The target is the probable septum site-determining protein MinC from sulfur-oxidizing symbionts.

Target sequence: MSPLPVDLKILDYRLPTVRIFSPDEDAVIDRLAMMIEQRPALFKGMDVAMNYAEDLPNEFDQQVIEEFLVAHGVNVVARTTGEGNVLAFTASAKSQKSVPDEVISKSLRSGQRIYSKGSVVILGSVSSGAEVLAEGSIHVYGELHGRALAGVQGDRNAAIFTQSMDAELVSVAGVYRTGDQLDEGSKGNACSVMLDGDSLSFQSITQ

Starting minibinder sequence: MSEEMREFYREQIRIYEEILRVAEEAYRRGELEIDDDGRVVVVVGGRLFYMRANGHPMSGRDPEQAIRVLRRIIELFKRRL

Computed backbone of the complex, before any changes:
Amino acid sequence: MSPLPVDLKILDYRLPTVRIFSPDEDAVIDRLAMMIEQRPALFKGMDVAMNYAEDLPNEFDQQVIEEFLVAHGVNVVARTTGEGNVLAFTASAKSQKSVPDEVISKSLRSGQRIYSKGSVVILGSVSSGAEVLAEGSIHVYGELHGRALAGVQGDRNAAIFTQSMDAELVSVAGVYRTGDQLDEGSKGNACSVMLDGDSLSFQSITQ
Amino acid sequence: MSEEMREFYREQIRIYEEILRVAEEAYRRGELEIDDDGRVVVVVGGRLFYMRANGHPMSGRDPEQAIRVLRRIIELFKRRL
Repeated sequence: MSPLPVDLKILDYRLPTVRIFSPDEDAVIDRLAMMIEQRPALFKGMDVAMNYAEDLPNEFDQQVIEEFLVAHGVNVVARTTGEGNVLAFTASAKSQKSVPDEVISKSLRSGQRIYSKGSVVILGSVSSGAEVLAEGSIHVYGELHGRALAGVQGDRNAAIFTQSMDAELVSVAGVYRTGDQLDEGSKGNACSVMLDGDSLSFQSITQ
Repeated sequence: MSEEMREFYREQIRIYEEILRVAEEAYRRGELEIDDDGRVVVVVGGRLFYMRANGHPMSGRDPEQAIRVLRRIIELFKRRL
């Protein structure tokens, strides 16, 4: 018989494990911070399991520890306790590895264009004639007068958020609307834009 | 600690403070929720919008805990400076 081109096997793989022994959150974070700060490149993009001692109190907030690690680029892929009881496979294990968000700490002016392989956060306004493109979502913490194109590689779950919608164009995953096609109820308001089937849905955030 | 790490922490503080502002507003409107995968979402008009930081969806157990985590992370980053 010809060998099968693929099979499904259960195999053992070694995974770096962050073991938490102490309920003292400050001590845990201080130690983790020191370890990361000594070798930041080692931790960026590292897939780890968490292991929590069984005697940690119920009010120990695992998510503070995990968010601290994730903010440093560590991917938490599983939670375990004691000698290996699996508590959960994490949301990170269900997601593709993502690129970092790009934060732009200024308004975009006419003629400026940015492209991000991740999501983009604009801490300012996007002027008429400015353009922001992202493979992920776009968050404008200010007025959106220019063009915003989210999910440009086909991510239909991408969205655009703005504190004031007055865009020349918005697009999610190639489905777009120009400024003259925007609903009057959206104009000048805090608004989200996302794909609903084959068309864009505009939701006022002020509700 | 290197100046590069200090600048990293300053940038994280800016990012998380903006996320916190959005999360607190959504919470006041009853629009902040946790999905079945433990991800923090804003629900507007029956649609889910993931709260993201550094290219990942944020996690939470419940909306109040998610806000406490955001506040705590900002505090922790500030303490590293």

Every structure and every effect on binding described here is a computational prediction, not a measurement.

How does a binder mutant with R52K, H56Q and I73V bind compared with the starting design?

Result: It is predicted to bind more tightly and becomes the current lead. In the binder's loops, K52 grazes target D101 as arginine did, and now P100 too, while Q56 takes over histidine's place against target V70. In helix 2, the smaller V73 keeps target V64 and E67 but gives up F68. The binder also shifts, and no single swap can be credited.

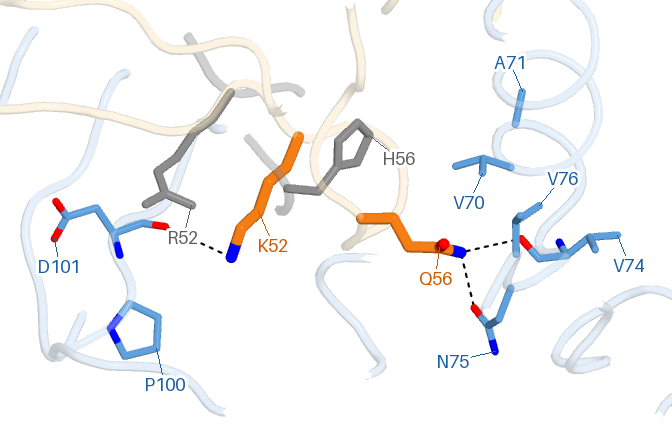
H56Q and R52K near target V70, N75, P100 and D101, with old side chains gray, new ones orange and target residues blue. The close-ups each come from a single predicted structure, whose polar contacts are dashed; only those that persist from model to model count as bonds in the text.

Are F8Q and V73A worth making?

Result: Probably not; binding is predicted to fall sharply. In the current lead, F8 in helix 1 rests against target H72, and V73 against target V64 and E67. The mutant has no reliable placement, perhaps because both swaps remove nonpolar surface from the interface.

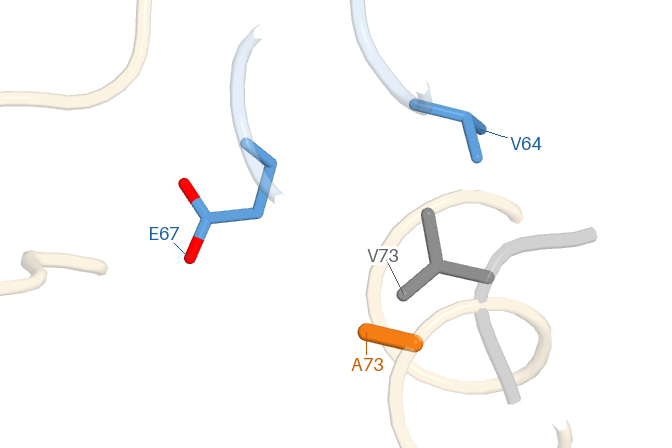
V73A with target V64 and E67.

What do Q12E, V44F and M58R do to binding?

Result: Decline, and the predicted drop is large. The binder's Q12 and M58 only brush target A71 and E67, while V44, on strand 2, sits against target H139. The mutant cannot be placed with confidence. Two new charges and a bulky ring arrive together, so the cause stays open.

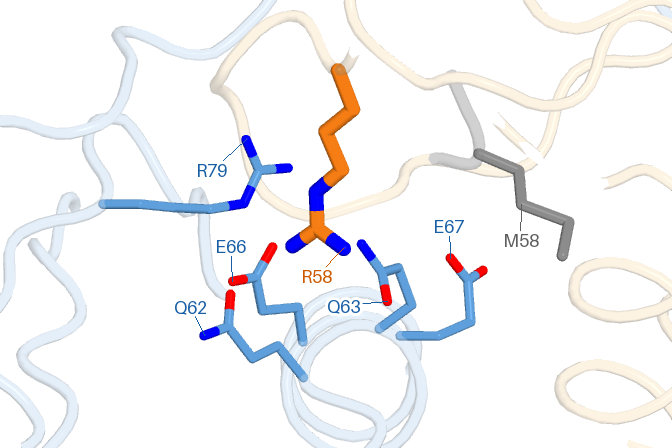
M58R near target Q63, E66 and E67, with the mutant laid onto the earlier design's pose.

Would E25V with R80K make a stronger or a weaker candidate?

Result: Weaker, the prediction suggests. Binder position 25 has no lasting target contact either way. R80, in helix 2, forms salt bridges with target D30 and E37 and lies against A33, whereas K80 merely skims A33 and E37. Binder M5 and Y9 also lose packing on target P40 and E37, respectively. Lysine keeps the charge, but probably cannot span two carboxylates as arginine's broad tip does.

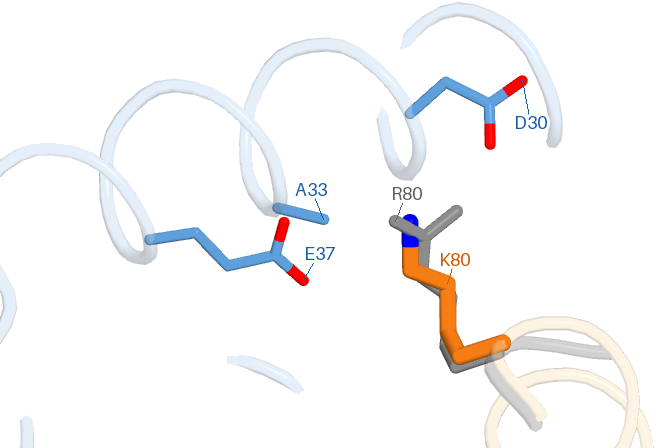
R80K with target D30, A33 and E37.

Does Q65H raise binding?

Result: It does in the model, and this mutant becomes the current lead. Q65, in helix 2, hydrogen-bonds to target D61 and Q63. Histidine keeps the D61 bond and lays its ring against both residues. That added packing may be what helps, although the binder shifts and its V73 loses target V64.

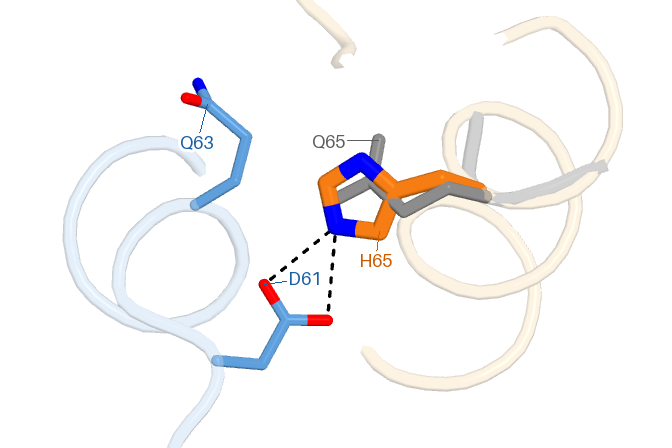
Q65H with target D61 and Q63, the old binder laid onto the new pose.

Are F8L, M58N and R79Y likely to strengthen binding?

Result: No, they are predicted to weaken it greatly, leaving no dependable pose. Before the swaps, binder F8 touches target H72, M58 touches target E67, and R79 in helix 2 pairs with target D26 and D30. Losing that positive charge is one plausible cause, but all three swaps disturb existing contacts.

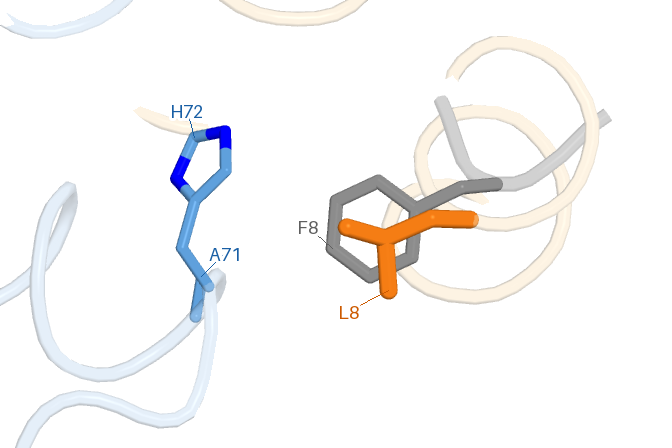
F8L with target A71 and H72.

How does the E25K mutant bind compared with the current lead?

Result: It is predicted to bind about equally well, and the swap is not kept. The pose moves, but neither side chain at this helix 1 position holds a target contact, which probably explains why reversing the charge matters so little.

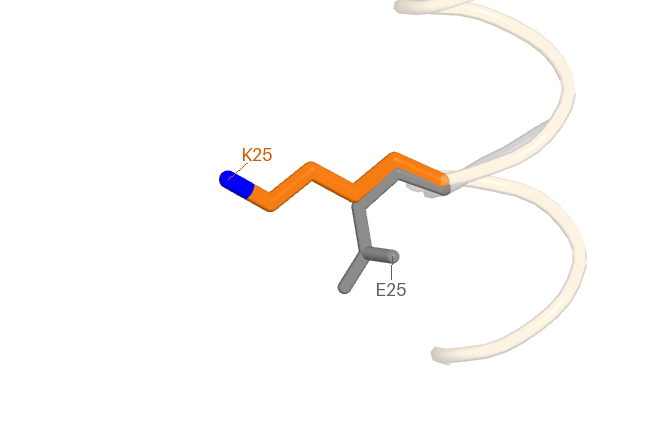
E25K, with the old binder laid onto the new pose and no target residue close enough to draw.

Is F77L worth making?

Result: Probably, yes. A gain in binding is predicted, making this the current lead. Leucine in helix 2 covers the same target residues as phenylalanine, F68 and A71, but the binder resettles. Its Q12 now rests on target A71, and its N54 and Q56 hydrogen-bond to the target backbone at V70 and V74, respectively, while its R79 loses target D30. The smaller side chain may let the neighboring loop seat better.

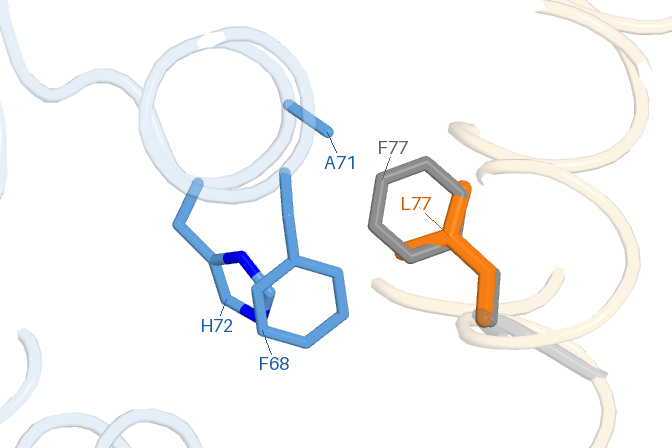
F77L with target F68, A71 and H72, the old binder laid onto the new pose.

What does R72E do to binding?

Result: Decline, as computed. R72, in helix 2, forms salt bridges with target E25 and D26. Glutamate still touches target V64, but puts a negative charge beside target E25, and the pose shifts. This acidic patch appears to need a positive partner.

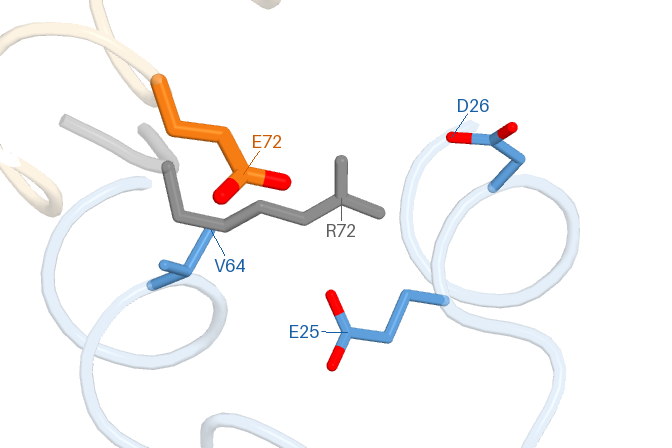
R72E with target E25, D26 and V64.

Would Y9F, Y50F and R79E together make a stronger or a weaker candidate?

Result: Much weaker, by prediction, with no trustworthy pose. Y9, in helix 1, packs against and hydrogen-bonds to target E37 and H72, and phenylalanine lacks the hydroxyl for those bonds. R79E reverses the charge that pairs with target D26. Either could be costly. Binder Y50 only grazes target V103, though its swap cannot be cleared.

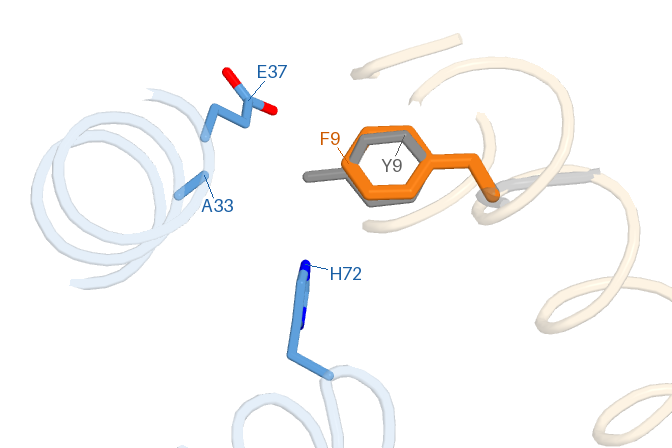
Y9F near target A33, E37 and H72, with the mutant laid onto the earlier design's pose.

Do M5L, Y50W and Q56H raise binding?

Result: They don't; they lower predicted binding. In helix 1, L5 keeps methionine's contact with target E37 but loses P40. On strand 3, W50 trades a faint touch on target V103 for faint ones on P100 and D101. H56 still lies against target V70 and N75, but lacks glutamine's hydrogen bonds to N75 and the V74 backbone. Those losses may contribute, though the pose also moves and binder R39 leaves target A91.

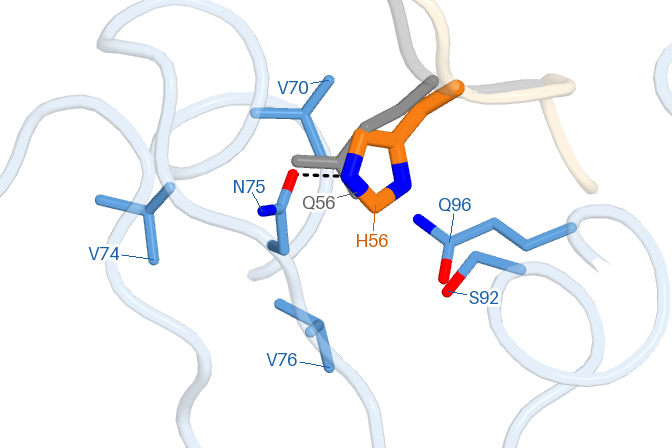
Q56H with target V70, V74, N75 and V76.

Are K52N, A53V and H65E likely to strengthen binding?

Result: No, a large loss is predicted. The two loop positions remain marginal, with 52 near target P100 and 53 near target E67 and V70. E65, however, replaces histidine's hydrogen bond and packing with a negative charge beside target D61, making repulsion the likeliest explanation. Binder Q12 and M58 also lose target A71 and E67, respectively.

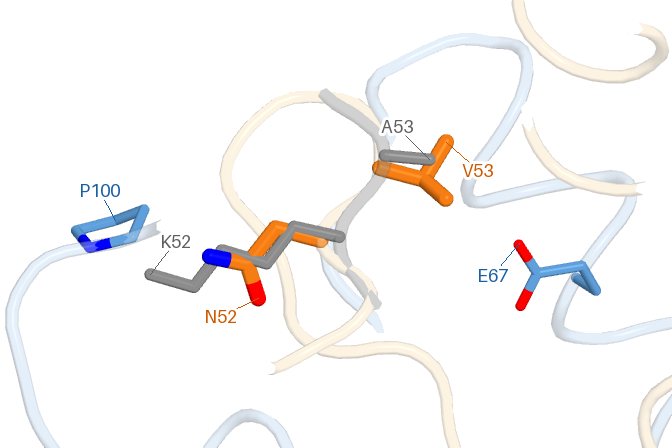
K52N and A53V with target E67 and P100, the old binder laid onto the new pose.

How does the V73H mutant bind compared with the current lead?

Result: It is predicted to bind far more weakly. Binder V73 sits against target E67, and with histidine there no convincing complex emerges. Since isoleucine and valine both fit, this spot probably suits a branched nonpolar side chain better than a polar ring.

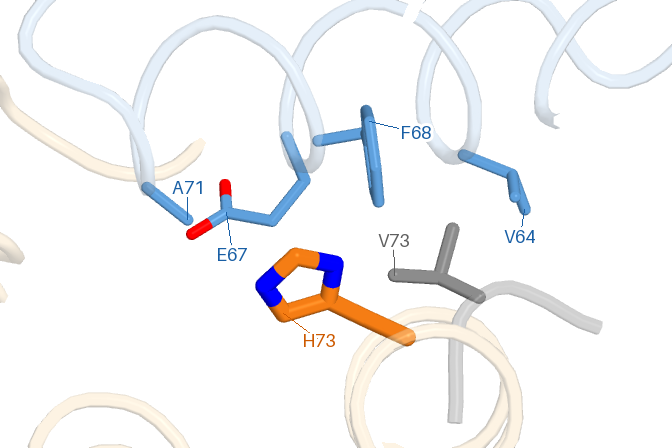
V73H with target V64, E67, F68 and A71.

Are R39S, Y50L and R61W worth making?

Result: Probably not; binding is predicted to fall steeply. On the binder's strands, S39 loses arginine's contact with target A91, and L50 loses tyrosine's light touch on target V103. Loop residue W61 leans on target Q63, where arginine had grazed target D61. As the binder shifts, its R79 regains target D30, but its Q12 leaves target A71 and its N54 and Q56 leave target V70. The damage cannot be pinned on one swap.

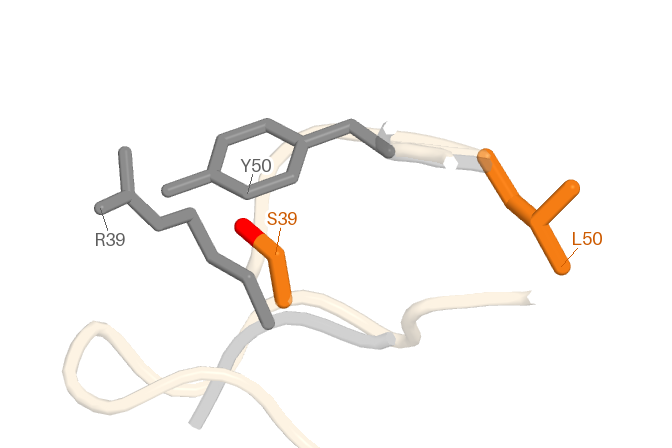
R39S and Y50L, with the old binder laid onto the new pose and no target residue close enough to draw.

What do V22K and H65Q do to binding?

Result: Decline, according to the model. V22 in helix 1 touches target L123, while lysine finds no stable partner. Q65 hydrogen-bonds to target D61 and Q63 but lacks the ring's packing, consistent with the earlier preference for histidine. Binder R61 gains bonds to those same two residues, yet binder M58 and V69 both lose target E67. Either swap may contribute.

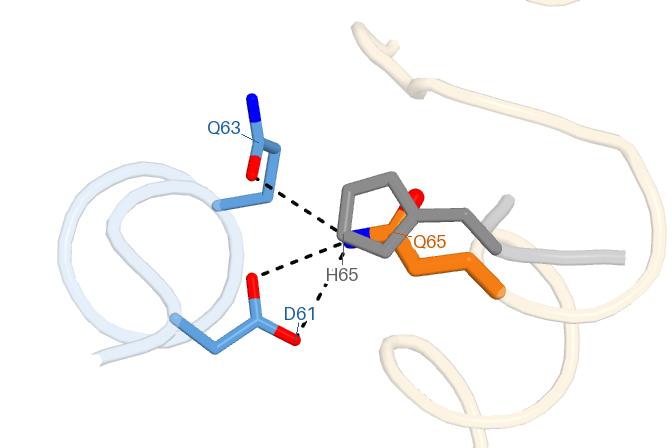
H65Q with target D61 and Q63.

Would R72Y make a stronger or a weaker candidate?

Result: Weaker, it seems from the prediction. Tyrosine keeps the contact with target V64 and hydrogen-bonds to target D26, but arginine's salt bridges to E25 and D26 are gone. A neutral replacement loses ground just as an acidic one does, suggesting that the positive charge itself matters.

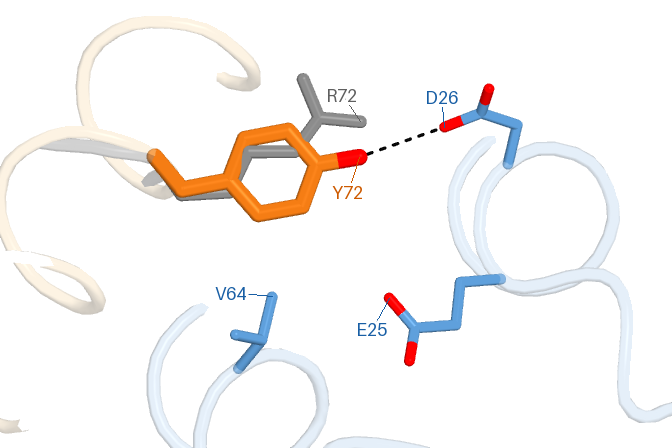
R72Y with target E25, D26 and V64, the old binder laid onto the new pose.

Do A53T and M58F raise binding?

Result: They do in the model, and both loop swaps are kept. A53 only brushes target E67 and V70, whereas threonine packs against E67 and hydrogen-bonds to it. F58 rests on E67 as methionine did. Binder Q56 loses its bond to the target V74 backbone. Threonine's hydroxyl, absent from the valine tried earlier, may explain the gain, but neither swap is tested alone.

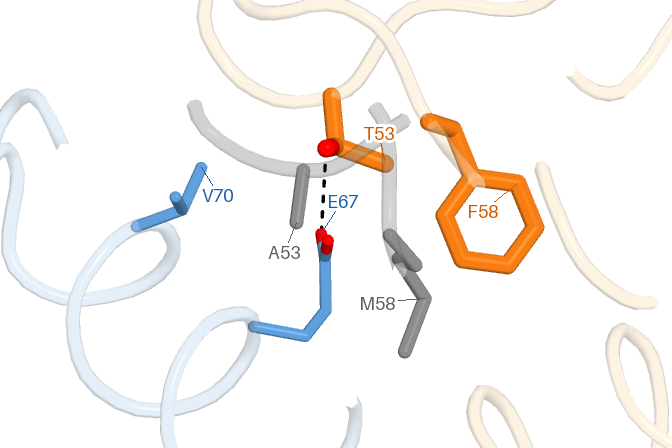
A53T and M58F with target E67 and V70.

This mutant is the best design overall, carrying R52K, A53T, H56Q, M58F, Q65H, I73V and F77L. Its modelled interface is confident, and it is predicted to bind far better than the start.

Final sequence: MSEEMREFYREQIRIYEEILRVAEEAYRRGELEIDDDGRVVVVVGGRLFYMKTNGQPFSGRDPEHAIRVLRRVIELLKRRL

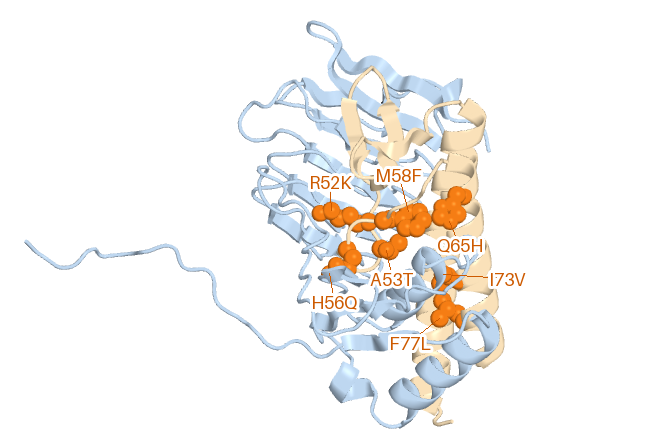
The whole final complex, with the target pale blue, the binder pale orange and side chains that differ from the start as orange spheres.

What does this target want? The predictions favor arginines along binder helix 2 facing its acidic residues: R72 for target E25 and D26, R79 for D26, and R80 for D30 and E37. Position 72 has the clearest evidence. They also favor histidine at binder 65 against target D61 and Q63, and medium-sized nonpolar side chains for the target's helical face, with V73 on E67 and L77 on F68 and A71.

On helix 1, the best design keeps M5, F8 and Y9 against target E37, P40 and H72. Its loop offers hydrogen-bonding groups at T53, N54 and Q56, plus the F58 ring, to the target stretch from E67 to N75, though their separate contributions are unresolved.

The predictions argue against an acidic or neutral replacement at binder 72 and histidine at 73. Less firmly, because other swaps came along, they disfavor acids at 65 and 79, lysine at 80, alanine at 73, and losing the ring at 8 or the hydroxyl at 9.